# Design review: a nanobody against an Mth938-like protein

The starting design is a 116-residue nanobody (VHH), and its target is an Mth938-like domain-containing protein from Legionellaceae, possibly a single domain of it.

Target sequence: MEIQLESTEPHTIRSYSDQSVLVSDKTLYHSCIISRQSIQTTWPIHTIEELTVDHLAALLQDKPDVIILGHTGKPTLLPHIASELSKQKIGIECMPLGAACRTFNVLLSEHRAVVLGIILAG

Starting nanobody: QVQLQESGGGLVQAGGSLRLSCVASGRVSSNMSYVWFRQAPGKERKFVAAIFLSGTAYAESVKGRFTISRDNAKNTVHLQMNSLKPEDTAVYYCHSIDYDTDEDYWGKGTQVTVSS

Folding the sequences together gives this model.
């Protein structure tokens, strides 16, 4: 039994690899931020460990209720980031890149205010 | 490997309640999320509710009526379903993702039937 999420949303993640994601008929090779409203292709981080409070502005641009971070590194907690976002009633969840893409597609199809941050080493 | 077993389905009148359980066994880790999906006859599988490490999410059609919760000590996730409608009739599937391995697991499903 396979999870396949069919969606008509234009920003649905169509495919992914450890080096790229396919969204809106474009293959992106660098870290990016995706929401229902936008695709930001110039997010200058390469590992989840680089993410600091100062990087939050790009993630918050489209006013999410929840931020999903997908990365290819080791499982990582972001206690300082999570604490800062909790003050604004915003959840953040870090997971493997594939899991993040699949979770984002599900939440996007249910019209949730969700933002996907994709972190690629490239 | 992780095995997921759903229970708690059955026949209930509209307006009634059911509580579904999903028990995870095997090499269960603390770094897992769980999602309930449902599939009505002849329809595609649809999201119902998710429980992440940091929060929950619900489909709009069930928000306010269904509550997802987890008991990590028992490796069990529950779906409390209140104010049931005939449209809630489906096979309900438990799904989990292990963030450590990026592996997906599925239960076999439990039937929920809501009569008018």
């Amino acid at each position: 039994m396979e999870i396949q999420l069919e969606s008509t949303e234009p920003h649905t993640i169509r495919s992914y690899s450890d080096q790229s994601v396919l969204v809106s008929d474009k293959t992106l090779y660098h870290s990016c931020i995706i929401s229902r409203q936008s695709i930001q292709t110039t997010w200058p981080i390469h590992t989840i460990e680089e993410l600091t409070v100062d990087h939050l502005a790009a993630l918050l641009q489209d006013k999410p209720d929840v931020i999903i971070l997908g990365h290819t590194g080791k499982p990582t907690l972001l206690p300082h980031i999570a604490s800062e976002l909790s003050k604004q009633k915003i959840g953040i969840e870090c997971m493997p890149l594939g899991a993040a893409c699949r979770t984002f597609n599900v939440l996007l199809s249910e019209h949730r205010a969700v933002v996907l941050g994709i972190i690629l080493a490239g | 490997q992780v095995q997921l077993q759903e229970s708690g389905g059955g026949l209930v009148q509209a307006g009634g309640s059911l509580r579904l359980s999903c028990v995870a066994s095997g090499r269960v880790s603390s770094n897992m999320s769980y999602v309930w999906f449902r599939q009505a006859p002849g329809k595609e599988r649809k999201f119902v509710a998710a429980i992440f490490l940091s929060g929950t999410a619900y489909a709009e059609s069930v928000k306010g009526r269904f509550t997802i919760s987890r008991d990590n000590a028992k490796n069990t996730v529950h779906l409390q379903m209140n104010s049931l409608k005939p449209e809630d009739t489906a096979v309900y599937y438990c799904h989990s993702i292990d963030y450590d391995t990026d592996e997906d697991y599925w239960g076999k499903g439990t039937q929920v039937t809501v009569s008018s």

Residues are numbered sequentially along each chain, not by an antibody scheme. All structures here are models, and every binding outcome is computed from them rather than measured.

The nanobody sits across a target strand and the helix that follows it. In CDR2, L53 and S54 hydrogen-bond to the strand around target E93, while F52 rests against target E93, T103 and L107. In CDR3, I97 touches target A99, Y99 lies along target E93, M95 and P96, and D102 and D104 form salt bridges with target R102. Framework F47 covers target V106, L107 and E110.

Each mutant is made from the baseline, the best design so far, and compared with it.

## 1. D104Y

With D104Y in CDR3, predicted binding is much weaker. The aspartate forms a salt bridge with target R102, which neutral tyrosine cannot replace. The mutant has no reliable modeled pose, so the lost charge pairing is a likely cause but cannot be separated from the added bulk.

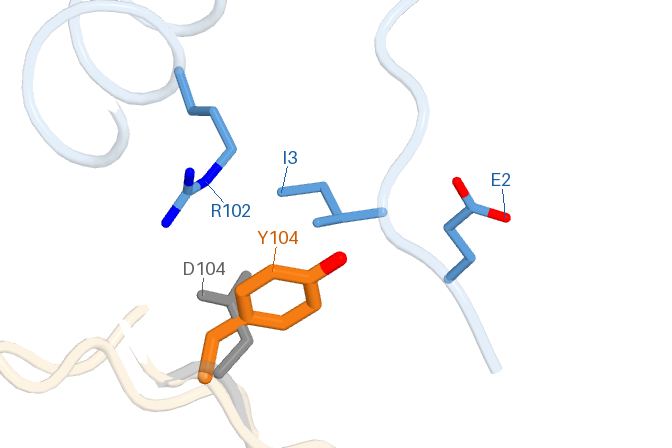
D104Y laid onto the baseline pose near target E2, I3 and R102, with the old side chain gray, the new one orange and target residues blue. Here and below, any dashes link polar atoms that lie close in one sampled model; the text goes by what most predictions agree on, which may be fewer bonds.

## 2. Y99V

Y99V, also in CDR3, is predicted to be very harmful. The tyrosine hydrogen-bonds to target E93 and lies against E93, M95 and P96. With valine, the model cannot place the nanobody confidently. A short, branched side chain is probably a poor substitute for a flat ring along this stretch.

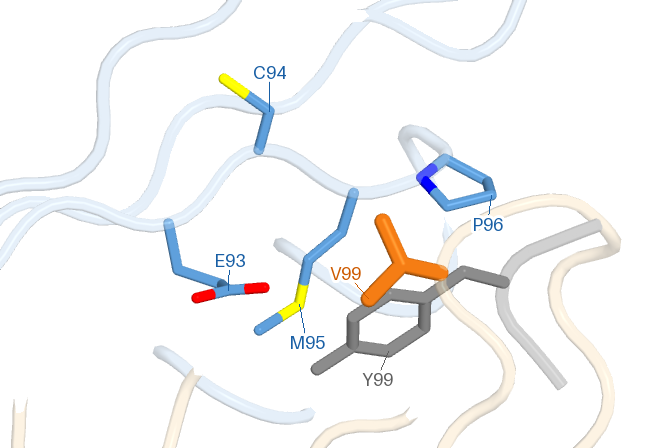
Y99V beside target E93, M95 and P96.

## 3. S54Y

S54Y in CDR2 makes predicted binding stronger. Serine hydrogen-bonds to the target's E93 and I92 backbone. Tyrosine keeps the main-chain bond to E93, packs against target P79, A82 and E93, and hydrogen-bonds to the L78 backbone. Binder L53 and Y99 give up some contact with target E93, but the ring's broader packing seems to outweigh that. S54Y joins the baseline.

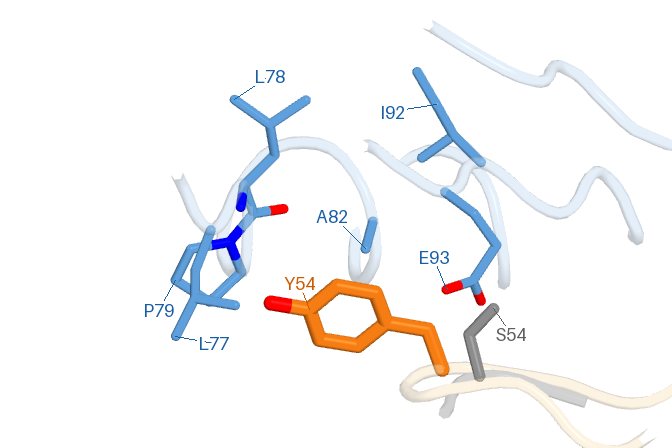
S54Y with target L78, P79, A82, I92 and E93.

## 4. F52W

The CDR2 mutant F52W is less likely to bind, by the model. Phenylalanine now rests on target E93 and T103, and tryptophan adds M95 and L107. Elsewhere, however, binder F37 leaves target V106, and binder D102 loses its hydrogen bond to the target A99 backbone. The larger ring may gain local contact by unsettling the wider fit.

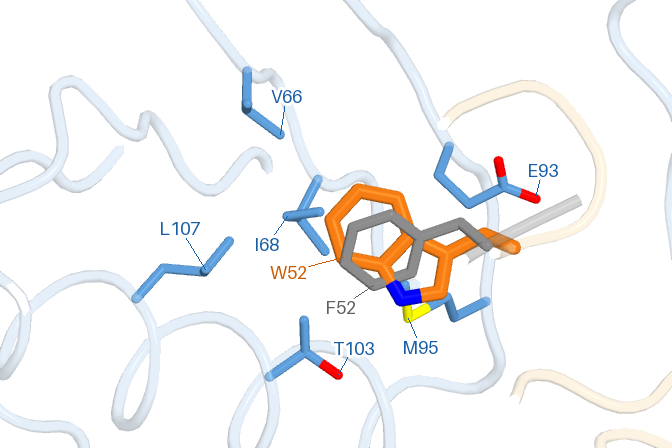
F52W among target E93, M95, T103 and L107.

## 5. Y54V

Predicted binding weakens with Y54V. Valine retains the main-chain bond to target E93 but loses the tyrosine's packing on P79, A82 and E93 and its bond to L78. Binder L53 regains contact with target E93, apparently too little to make up for the missing ring. The baseline keeps Y54.

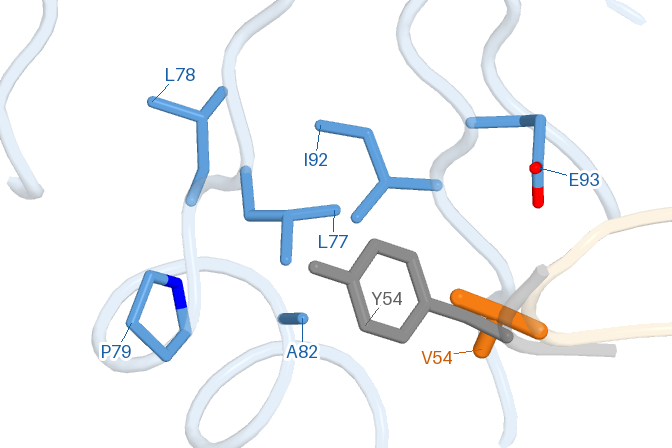
Y54V near target L78, P79, A82 and E93.

## 6. Y54F/I97R

Together, Y54F in CDR2 and I97R in CDR3 are predicted to be very harmful. The first removes the hydroxyl from a residue that hydrogen-bonds to the target L78 backbone. The second puts a positive charge where isoleucine only grazes target A99, R102 and T103. Repulsion from R102 is plausible, but there is no trustworthy pose, and this mutant cannot separate the edits.

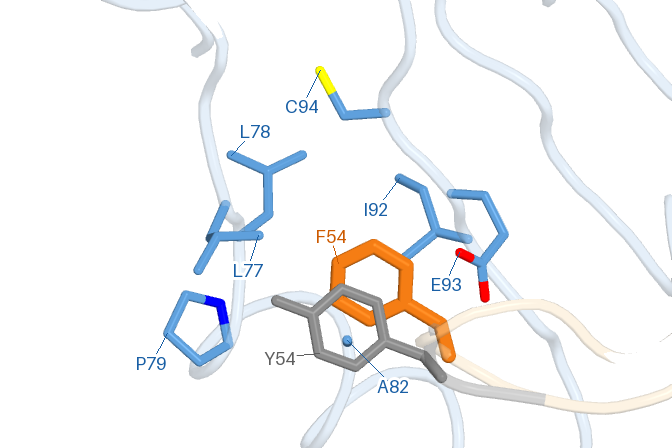
The Y54F edit laid onto the baseline pose near target L78, P79, A82 and E93.

## 7. A57I/D100E

A57I in CDR2 and D100E in CDR3 together strengthen predicted binding. Alanine only brushes target L107 and R112, whereas isoleucine settles against hydrophobic V66 and L107. The longer glutamate turns a marginal contact with target P75 into packing. Either gain in reach could help, so the credit stays shared, and both edits are carried forward.

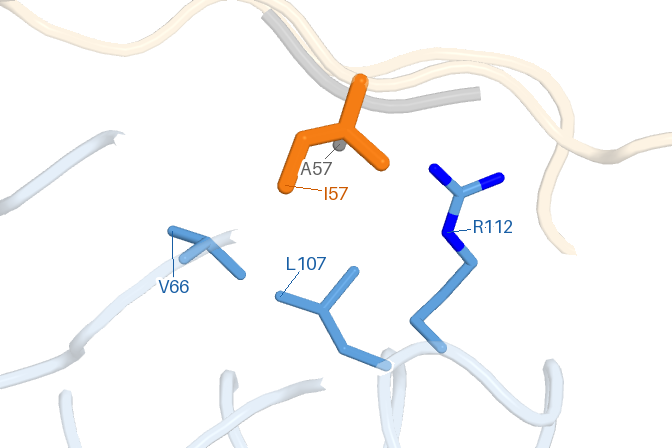
The A57I edit beside target V66, L107 and R112.

## 8. D102S

D102S in CDR3 gives weaker predicted binding. Serine still touches target P96 but loses the aspartate's salt bridge to target R102 and its hydrogen bond to the A99 backbone. Binder F47 also leaves target L107, and binder Y58 loses its main-chain bond to target R112. A carboxylate probably suits this spot because it can serve both the arginine and the start of the helix.

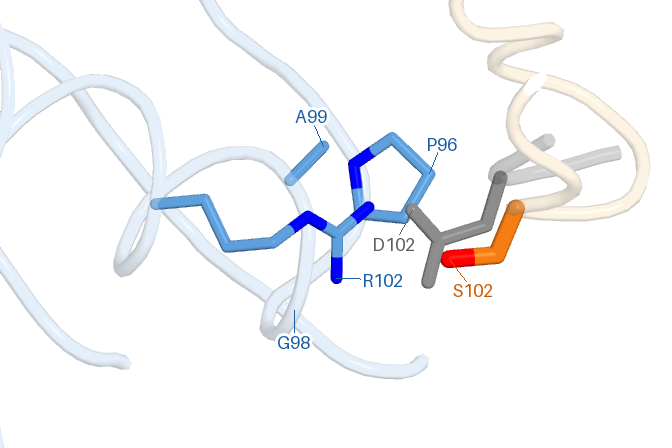
D102S with target P96, A99 and R102.

## 9. Y54V

On the baseline that includes I57 and E100, Y54V is again predicted to be harmful. Valine touches target E93 and keeps the main-chain bond, but the tyrosine's contacts with L78, P79 and A82 disappear. Binder Y99 gains a hydrogen bond to target E93 while binder G55 loses one. A similar result on both backgrounds suggests that hydrophobicity without reach is insufficient here.

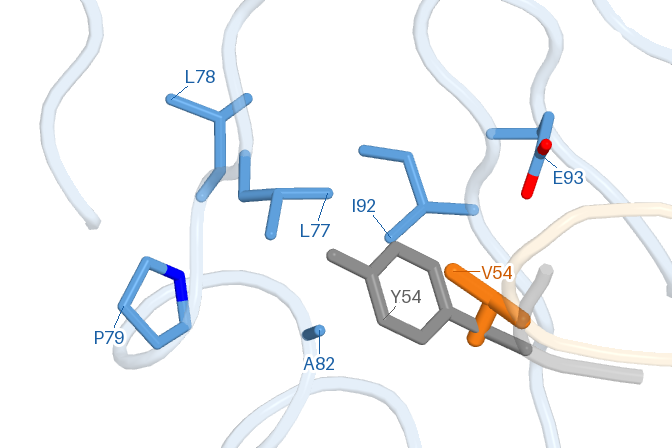
Y54V beside target L78, P79, A82 and E93.

## 10. Y99S

By the model, Y99S makes the nanobody less likely to bind. Tyrosine packs against target M95 and P96, while serine merely skims P75 and P96. Losing the ring's cover of this nonpolar surface probably accounts for the drop. Size is not the whole explanation, since valine was more damaging on the starting design.

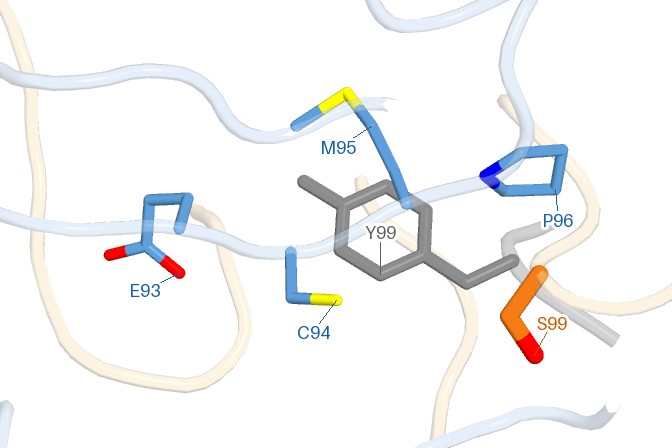
Y99S near target M95 and P96.

## 11. I97Q

I97Q is predicted to be helpful. Glutamine preserves the isoleucine's contact with target A99 and adds hydrogen bonds to target R102 and T103. Nearby, binder Y99 reaches target A99, binder D102 bonds to the target G98 backbone, and binder D104 packs against target R102, although binder F47 leaves target L107. A neutral amide appears well matched to these polar helix residues. The baseline takes on I97Q.

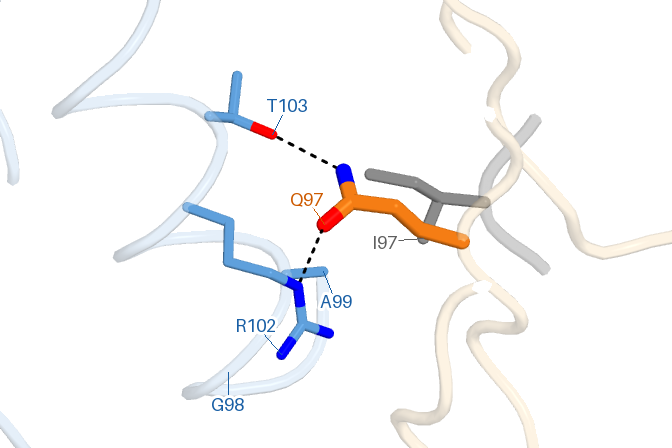
I97Q with target A99, R102 and T103.

## 12. Y54D

Predicted binding falls sharply with Y54D. Aspartate touches target L77 in place of the tyrosine's contacts with L78, P79, A82 and E93, and it brings a negative charge close to E93. Binder residues 53 to 55 all lose their main-chain bonds to that glutamate. Charge repulsion likely compounds the loss of the ring and pushes CDR2 off the strand.

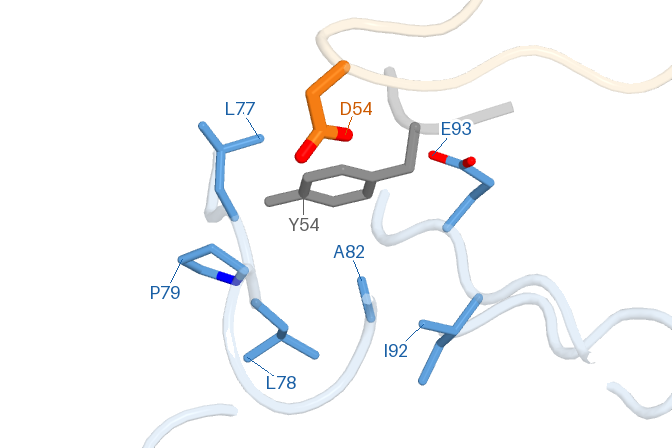
Y54D near target L77, L78, P79, A82 and E93.

## 13. I57L

I57L is predicted to be harmless, with no clear gain either. Leucine packs against target V66 and L107 just as isoleucine does, though binder F52 loses contact with target M95. The patch seems to accept an aliphatic side chain of this size with either branching pattern. I57 stays in the baseline.

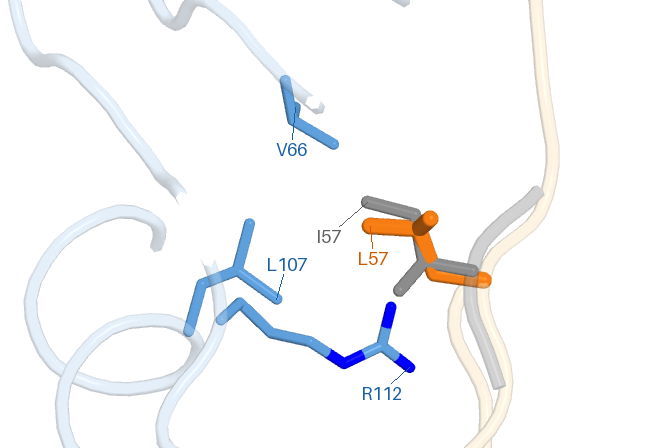
I57L beside target V66 and L107.

## 14. Y99W

The Y99W mutant is far less likely to bind, by the model. Tryptophan keeps the tyrosine's contacts with target M95 and P96 but not A99, and binder D104 loses both its packing and its salt bridge with target R102. The bulkier ring may displace CDR3. Since smaller residues also fare worse, tyrosine's particular size and shape seem to matter.

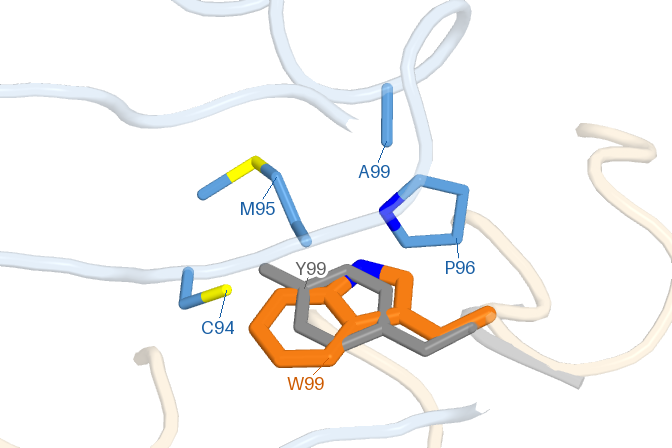
Y99W with target M95, P96 and A99.

## 15. Y54F

Y54F alone leaves predicted binding about the same. Phenylalanine keeps the contacts with target E93 but trades L78, P79 and A82 for V66 and G91. Binder L53 and Y99 gain contacts with target E93 as binder F52 and G55 lose theirs, and binder I57 leaves target V66. The hydroxyl thus appears dispensable when an aromatic ring remains. This points to I97R as the main problem in mutant 6, though the background differs. Y54 is retained.

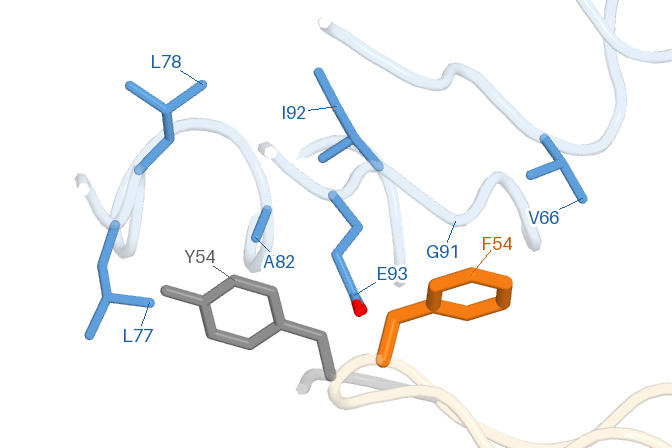
Y54F among target V66, L78, A82, G91 and E93.

## 16. Q97F

Q97F makes predicted binding much weaker. Phenylalanine still touches target A99 but cannot make the glutamine's hydrogen bonds to target R102 and T103. Binder D102 also loses its packing and hydrogen bond at target G98. A rigid, nonpolar ring probably crowds this polar site while leaving its partners unsatisfied.

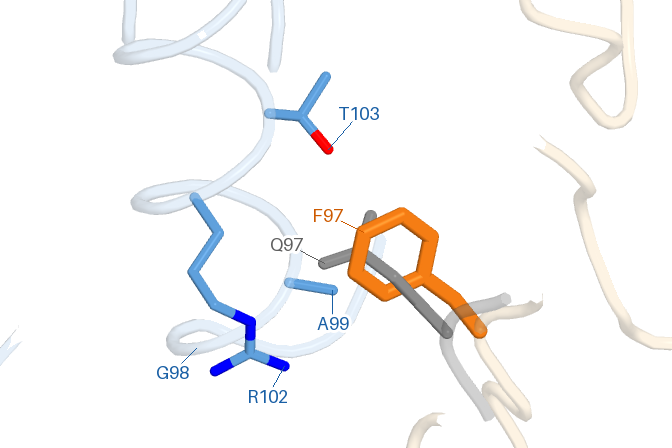
Q97F near target G98, A99, R102 and T103.

## 17. F52R

F52R is predicted to be strongly harmful. Phenylalanine packs against target E93, M95 and T103, and with arginine the model finds no dependable pose. Although arginine could in principle pair with E93, this site apparently needs a compact nonpolar ring more than a complementary charge.

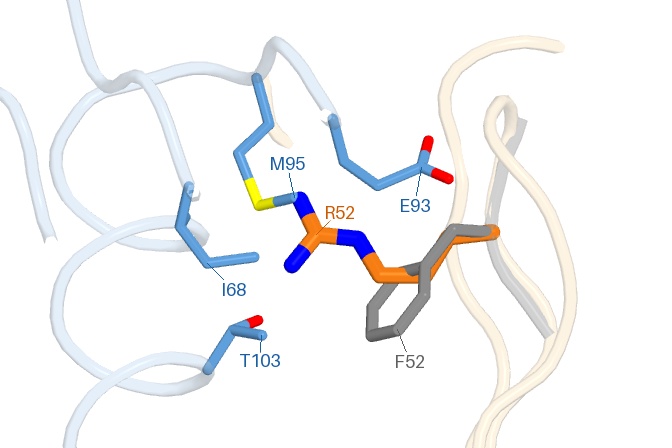
F52R laid onto the baseline pose near target E93, M95 and T103.

## The final design and what the target favors

The best design is mutant 11, which carries S54Y/A57I/I97Q/D100E. Its predicted binding is much stronger than the starting design's, and its interface is modeled with confidence.

Final sequence: QVQLQESGGGLVQAGGSLRLSCVASGRVSSNMSYVWFRQAPGKERKFVAAIFLYGTIYAESVKGRFTISRDNAKNTVHLQMNSLKPEDTAVYYCHSQDYETDEDYWGKGTQVTVSS

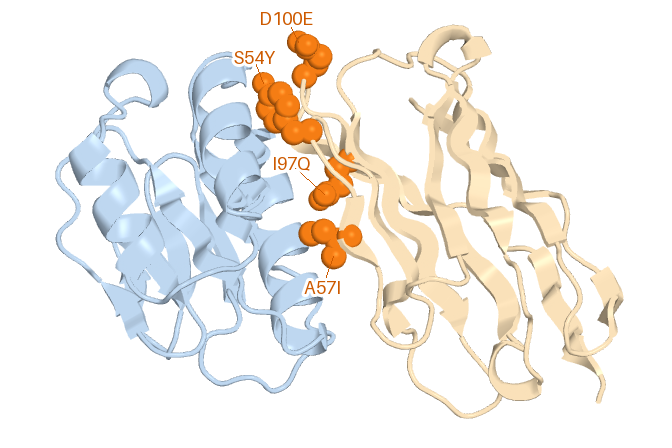
The final complex, with the target pale blue, the binder pale orange and side chains that differ from the start as orange spheres.

Around target E93, the predictions favor main-chain hydrogen bonds from binder residues 53 to 55, phenylalanine at 52 and an aromatic ring at 54, either tyrosine or phenylalanine. Isoleucine or leucine at binder 57 suits target V66 and L107, although the gain from A57I is never separated from D100E, and E100 is not among the final design's clear contacts. Binder F37 and F47 cover target V106 and Y58 bonds to target R112, but these positions are untested.

Around target R102, the predictions favor a polar network: aspartates at binder 102 and 104, and glutamine at 97, which also reaches target T103. Beside it, tyrosine at binder 99 is the best fit tried for target M95, P96 and A99.

The models argue against a small side chain at binder 54, especially an acidic one, and against removing either aspartate facing target R102. They also disfavor tryptophan or arginine at binder 52, valine, serine or tryptophan at 99, and phenylalanine, and probably arginine, at 97.